# Filling a gap in the sheet of RlmJ

The surface covered by this 67-residue minibinder lies between two β-strands of RlmJ, the 23S rRNA (adenine(2030)-N(6))-methyltransferase of Gammaproteobacteria. In the portion of the target modelled here, the binder slots in a strand that pairs with both, while its two helices and N-terminal segment cover the surroundings. Every structure and binding effect described here is a computational prediction, not a measurement.

Target sequence: RRVAVHQGDGWLLPRAYLPAPEKRAVLLIDPPFEQADELQRCVAALDEAIGRMRQTVVVIWYPIKDERQLKRFYQALERSVAPKLLRAEL

Starting binder: GPTIRLPVDLDDPDDVRRYAQQVAARPVEELGDEGAFGMRHSGSSSPARRRVLLAVVAELVRRLEAR

Structure prediction before any mutation:
């Protein structure tokens, strides 16, 4: 197949899996969100993943947090290397 | 960017499949094969919500492989 898929329980290190030999990648970041800075660490992992392999869709699974934390997270995403951002609420 | 807000009955497997198909179409159409797709959940990451997440990811992968 032409898509590499990586997911992990806890923190996934992009350097362990990317770049991949496949044409494109999907990386699922699904941390436990037990610490205050984990949303910012998601953005760092996103930047590393896309920096290692440009044809990567990074999926971030994150909780509804207080509005200030979410605003900071969305601002950090806007400043990330990701060329496009899309969100869904479940 | 815009936020996808679609209802889903977490306990109905057919509805979860519908949701995954509808939601995963958006990253394929809007991001192509590069970018970020955030899925935000209310409260805890329950097993039911996680099943929906994985269904969306599986459908996303299927669509990207078809391109």
């Amino acid at each position: 197949r032409r898509v590499a898929v990586h997911q992990g329980d806890g923190w996934l290190l992009p350097r362990a899996y990317l770049p991949a030999p496949e044409k494109r990648a999907v990386l699922l970041i699904d941390p436990p969100f037990e610490q205050a800075d984990e949303l910012q660490r998601c953005v760092a992992a996103l930047d590393e993943a896309i920096g290692r392999m440009r044809q990567t869709v990074v999926v971030i699974w994150y909780p509804i947090k207080d509005e200030r934390q979410l605003k900071r997270f969305y601002q950090a995403l806007e400043r990330s290397v990701a060329p496009k951002l899309l969100r869904a609420e479940l | 960017g815009p936020t996808i807000r679609l209802p889903v009955d977490l306990d109905d497997p057919d509805d979860v499949r519908r949701y995954a198909q509808q939601v995963a179409a958006r990253p394929v159409e809007e991001l192509g094969d590069e970018g970020a797709f955030g899925m935000r959940h209310s409260g805890s990451s329950s097993p039911a919500r996680r099943r929906v997440l994985l269904a969306v990811v599986a459908e996303l992968v299927r669509r990207l492989e078809a391109r």

Each trial edits the baseline, the best design so far, and is compared with it. Replacements are carried forward only when the result ranks higher.

## The periphery and the central strand

Trial 1, E65N, leaves predicted binding about the same. Near the end of the binder's second helix, Glu65 rests against target Val3. Asparagine keeps that contact, hydrogen-bonds to the same residue's backbone and reaches target Arg2, with no evident benefit.

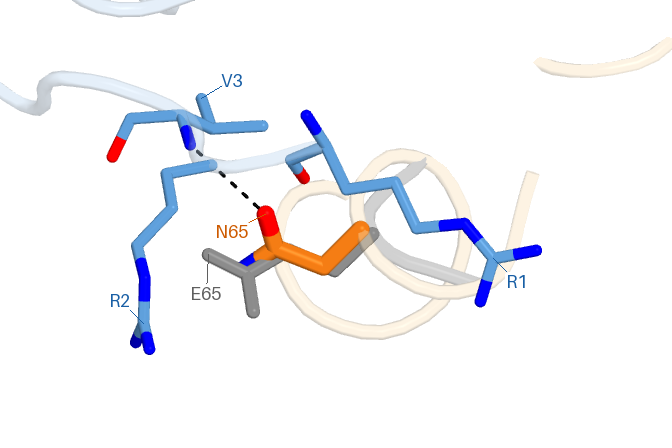
E65N beside target Arg1, Arg2 and Val3, with the old side chain gray, the new one orange and target residues blue. In every panel, a dashed line is a polar contact in that particular model; the text follows the consensus of the predictions, so the two can differ.

Trial 2, L10M, ranks level with the baseline. Both leucine and methionine only graze target Leu90 from this binder loop.

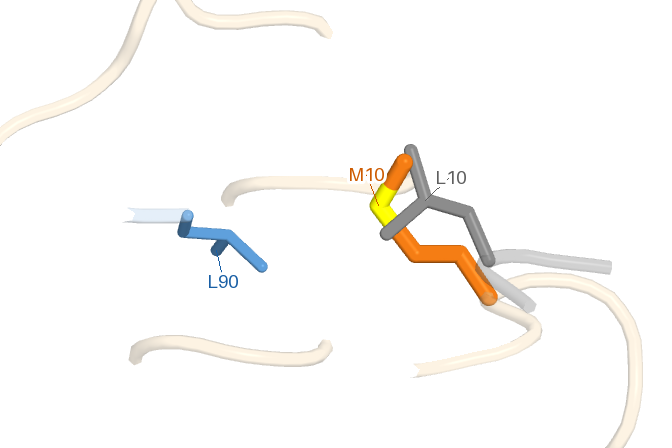
L10M and target Leu90.

Trial 3 combines F37L and L60Q, and predicted affinity falls sharply. On the binder's strand, Leu37 retains the phenylalanine's contacts with target Val59, Leu86 and Arg87 but loses Ala88. In the second helix, Gln60 puts a polar group near target Val26 and Val57, and the helix loses contact with target Val3 and Val5. Disturbing that hydrophobic patch may be costly, though neither replacement is tested alone.

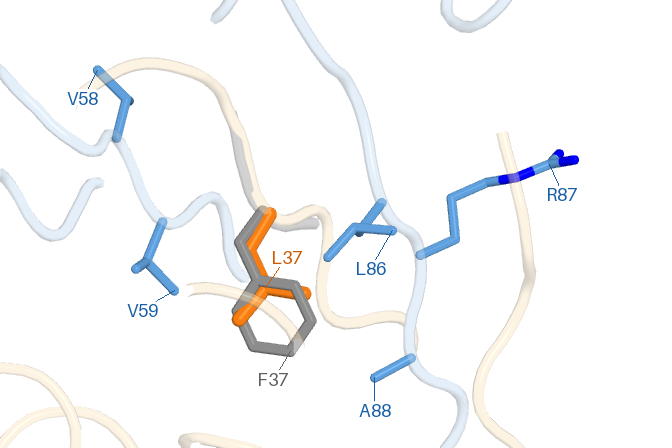
F37L among target Val59, Leu86, Arg87 and Ala88.

Trial 4 pairs G38L with H41R and is predicted to improve binding, so both strand replacements enter the baseline. The binder's Gly38 offers only backbone hydrogen bonds. Leucine keeps them and adds a side chain among target Ile60, Tyr62, Leu77, Leu85 and Arg87. Binder Arg41, like the histidine, lies against target Trp61, Tyr62 and Pro63, but loses a backbone bond to Ile64. Filling the largely hydrophobic pocket is a plausible source of the gain, although the pair shares the credit.

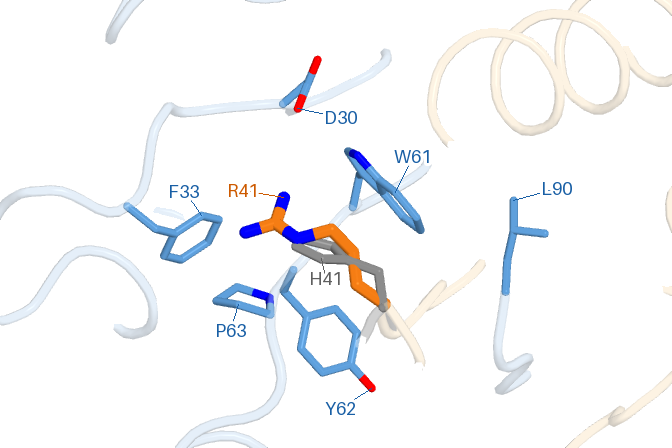
H41R near target Asp30, Trp61, Tyr62 and Pro63.

## The first helix and the ends of the strand

In trial 5, P27A makes a better predicted binder and is kept. Pro27, in the binder's first helix, presses against target Leu86, which alanine hardly reaches. Meanwhile, binder Pro2 gains contact with that leucine and a backbone bond to target Arg87, as some contacts with target Ala88 and Glu89 disappear. Removing the rigid proline may let the helix and N-terminal segment settle more comfortably.

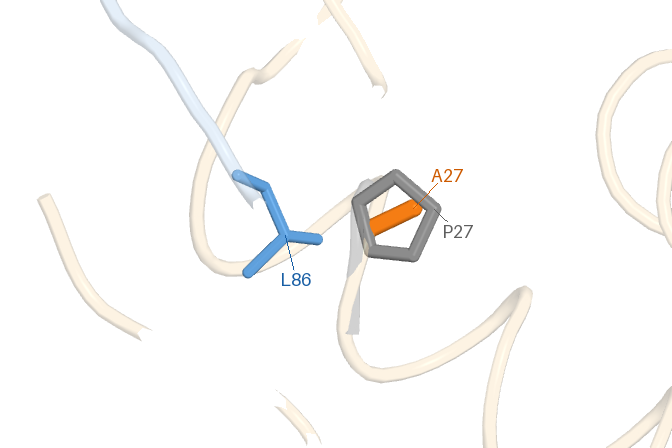
P27A next to target Leu86.

Trial 6, L31F with S42E, is predicted to impair binding. In the binder's first helix, the bulkier Phe31 trades target Leu85 for Val57. Just past the strand, binder Glu42 loses the serine's extra hydrogen bond to target Leu90 and brings a negative charge close to target Glu89. Repulsion, crowding or both could be responsible.

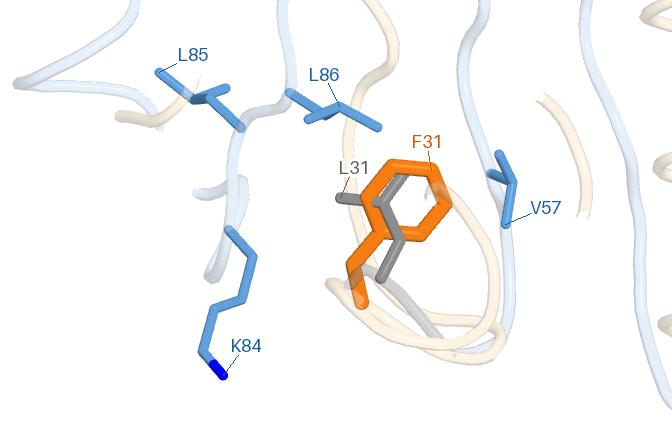
L31F with target Val57, Lys84, Leu85 and Leu86.

Trial 7 introduces Y19F and E34K, and predicted affinity holds steady. Phe19, in the binder's first helix, still meets target Leu90 but lacks the hydroxyl that bonds to the backbone of target Glu89. In the loop before the strand, binder Lys34 gives up a salt bridge to target Arg54 while staying against Pro83. Neither polar link appears essential.

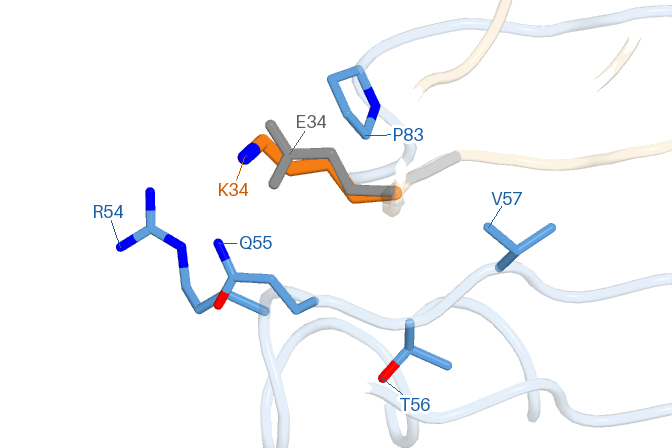
E34K near target Arg54, Gln55 and Pro83.

With Y19F and R26K, trial 8 ranks about the same as the baseline. Binder Phe19 again forfeits its hydrogen bond, while position 26 of the same helix only brushes target Leu86 with either positive side chain.

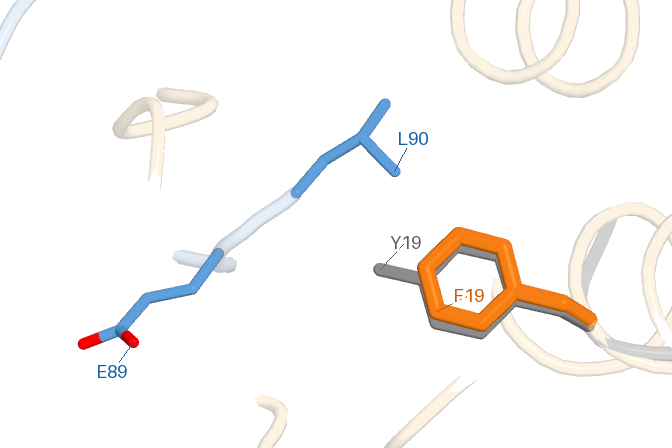
Y19F beside target Glu89 and Leu90.

## Along the strand and its approach

Trial 9, F37Y with R41K, gives a much poorer predicted binder. Both strand residues keep their backbone bonds and neighbours, so their contacts do not explain the drop. Binder Tyr37 may bury a hydroxyl unfavorably among target Val59, Leu86 and Ala88. However, the lysine could also matter, and binder Ser42 and Arg49 lose hydrogen bonds to target Leu90.

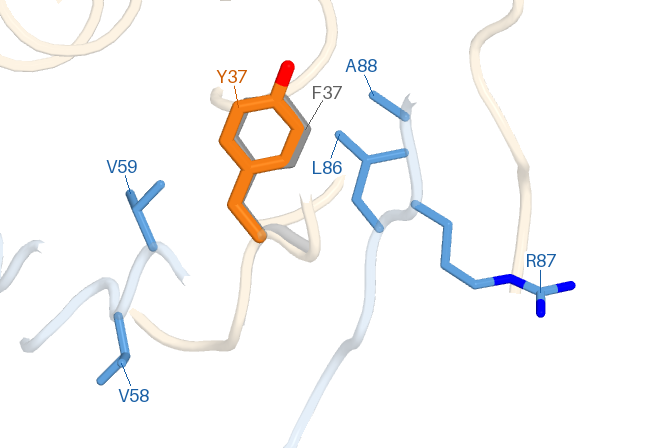
F37Y among target Val59, Leu86 and Ala88.

Trial 10, R40L, has little effect on predicted binding. Leucine preserves the strand's backbone pairing and the arginine's contacts with target Tyr62 and Glu89, and adds Ile64. A positive charge seems optional here.

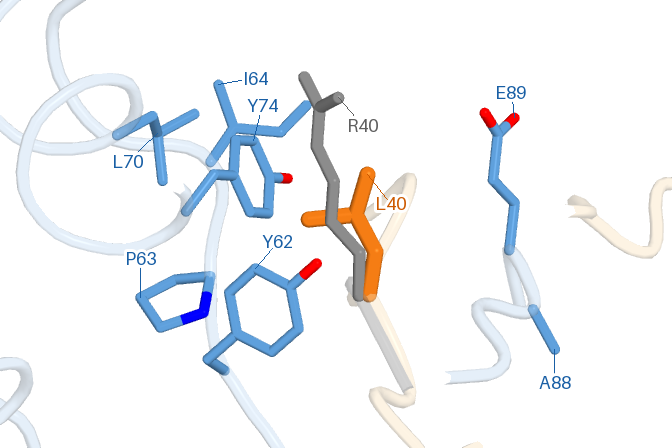
R40L with target Tyr62, Ile64 and Glu89.

Trial 11 brings E34S and F37L together, and predicted affinity rises; both join the baseline. Binder Ser34 exchanges the salt bridge with target Arg54 for a hydrogen bond to its backbone. Binder Leu37 holds target Val59 and Leu86 but releases Ala88, while the second helix gains contacts with target Val59 and Trp61. A smaller side chain may let that helix sit closer. Since leucine is acceptable here, the fall in trial 3 probably reflects L60Q or the different baseline.

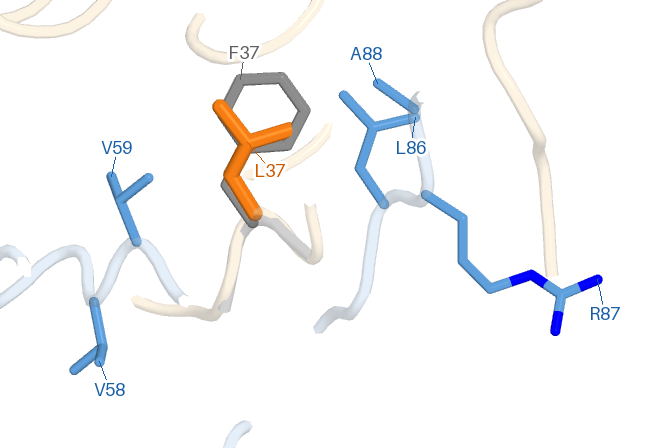
F37L alongside target Val58, Val59, Leu86 and Ala88.

Trial 12, L10P with D33M, ranks lower. Just before the strand, binder Asp33 forms a salt bridge with target Arg24; methionine stays against Arg24 and Gln55 but cannot pair charges. Binder Pro10 loses a faint contact with target Leu90. The missing salt bridge is a reasonable explanation, though proline could also strain its loop.

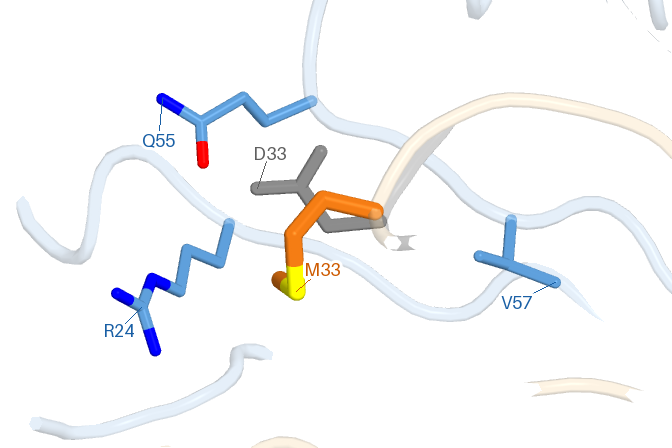
D33M near target Arg24, Gln55 and Val57.

In trial 13, E30R leaves the ranking essentially unchanged. This first-helix position still touches target Leu86. Arginine adds a hydrogen bond to the backbone of target Leu85 but approaches the positive Lys84, and the effects may cancel.

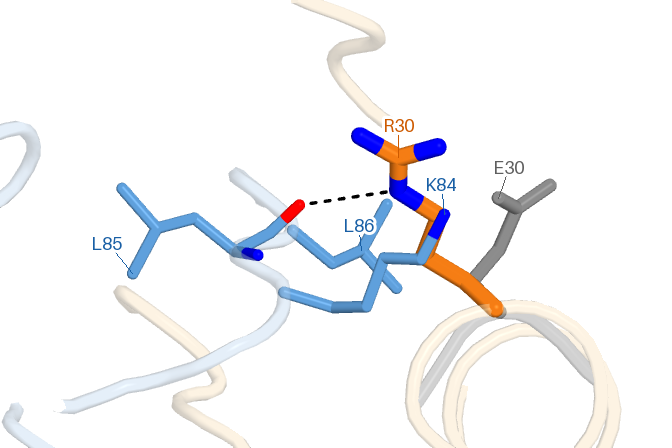
E30R beside target Lys84, Leu85 and Leu86.

## The N-terminal segment and the faces of the sheet

Trial 14 makes I4G and L37A, which together are predicted to impair binding. Binder Ile4 covers target Leu86 and Ala88 and pairs with the backbone of Arg87. Glycine makes no lasting contact, and binder Pro2 and Thr3 lose their hold too. On the strand, binder Ala37 still reaches target Val59 but no longer Leu86. Stripping cover from that leucine may account for the loss.

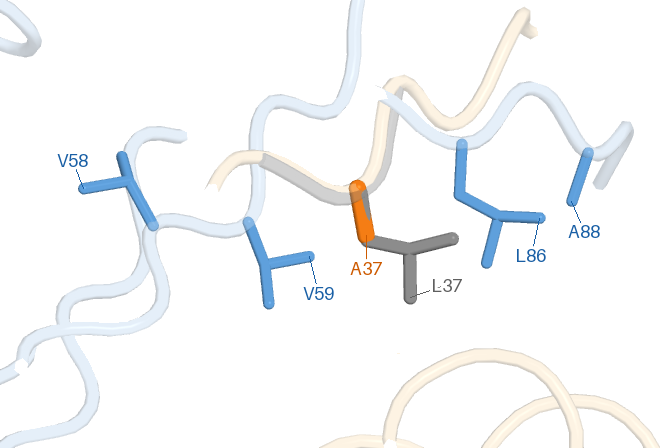
L37A with target Val59, Leu86 and Ala88.

Trial 15, P2I with I4Y, yields a poorer predicted binder. Binder Ile2 loses the proline's contact with target Leu86 and its backbone bond to Arg87. Binder Tyr4 keeps its own backbone bond but no longer rests on target Leu86 or Ala88, suggesting that these larger side chains fit the edge less well.

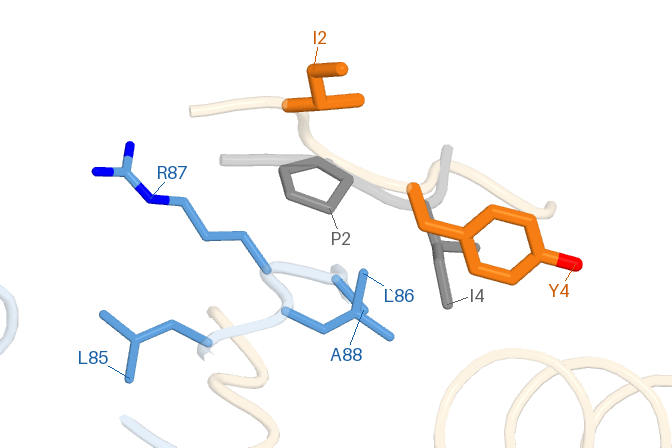
P2I and I4Y along target Leu85, Leu86, Arg87 and Ala88.

Trial 16 combines Y19F and L53M, with no appreciable change in predicted affinity. In the binder's second helix, Met53 covers target Leu28 and Trp61 as leucine does. The tyrosine's hydrogen bond to target Glu89 again seems dispensable.

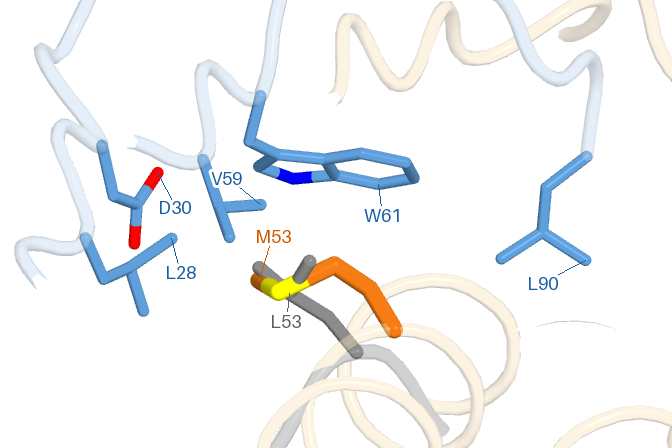
L53M near target Leu28, Val59 and Trp61.

Trial 17, I4G with A36V, ranks alongside the baseline, which stays in place. Binder Gly4 again loses its contacts, as do the residues just before it. On the strand, however, binder Val36 keeps the alanine's backbone bonds and extends to target Leu46, Val58, Ile60 and Leu85. This packing may offset the N-terminal loss, or I4G may simply cost little.

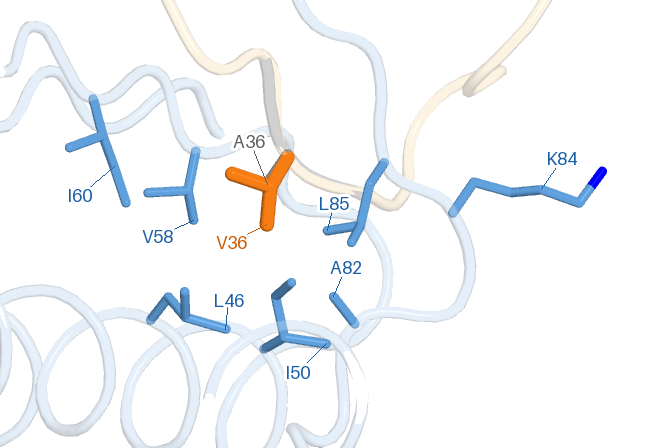
A36V among target Leu46, Val58, Ile60 and Leu85.

## The whole interface

The best design comes from trial 11 and carries P27A, E34S, F37L, G38L and H41R. It is a far better predicted binder than the starting design, with a confidently modelled interface.

Final binder: GPTIRLPVDLDDPDDVRRYAQQVAARAVEELGDSGALLMRRSGSSSPARRRVLLAVVAELVRRLEAR

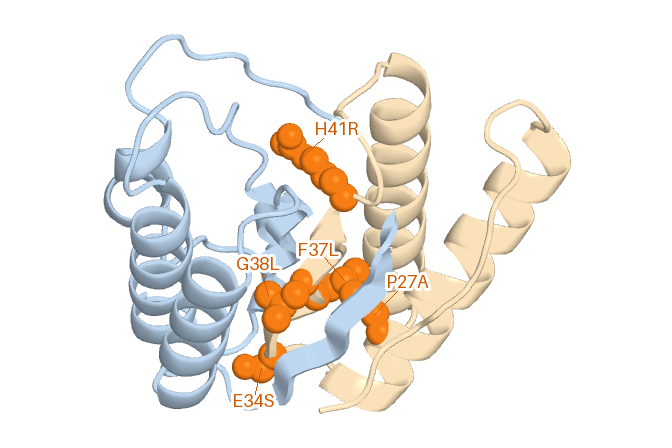
The final complex, with the target pale blue, the binder pale orange and side chains that differ from the start as orange spheres.

## What RlmJ wants from a binder

The predictions favor a strand at binder positions 35 to 41 whose backbone pairs with the target on both sides. Its best version has leucine at 38, filling the pocket by target Ile60 and Leu77, and leucine at 37, against target Val59 and Leu86. These arrive with arginine at binder position 41 and serine at 34, respectively, so individual contributions remain uncertain.

Around the strand, the favored binder has alanine at 27, Pro2 and Ile4 covering target Leu86, and Asp33 facing target Arg24. Its second helix presents hydrophobic side chains at 53, 57 and 60. Binder positions 19, 26, 30, 40 and 65 tolerate the replacements tried, and an extra hydrogen bond alone does not ensure higher predicted affinity.

The cautions all come from paired replacements. On the binder, the predictions discourage tyrosine or alanine at 37, a polar residue at 60, added bulk at 2, 4 or 31, loss of the negative charge at 33, and a negative charge at 42 beside target Glu89.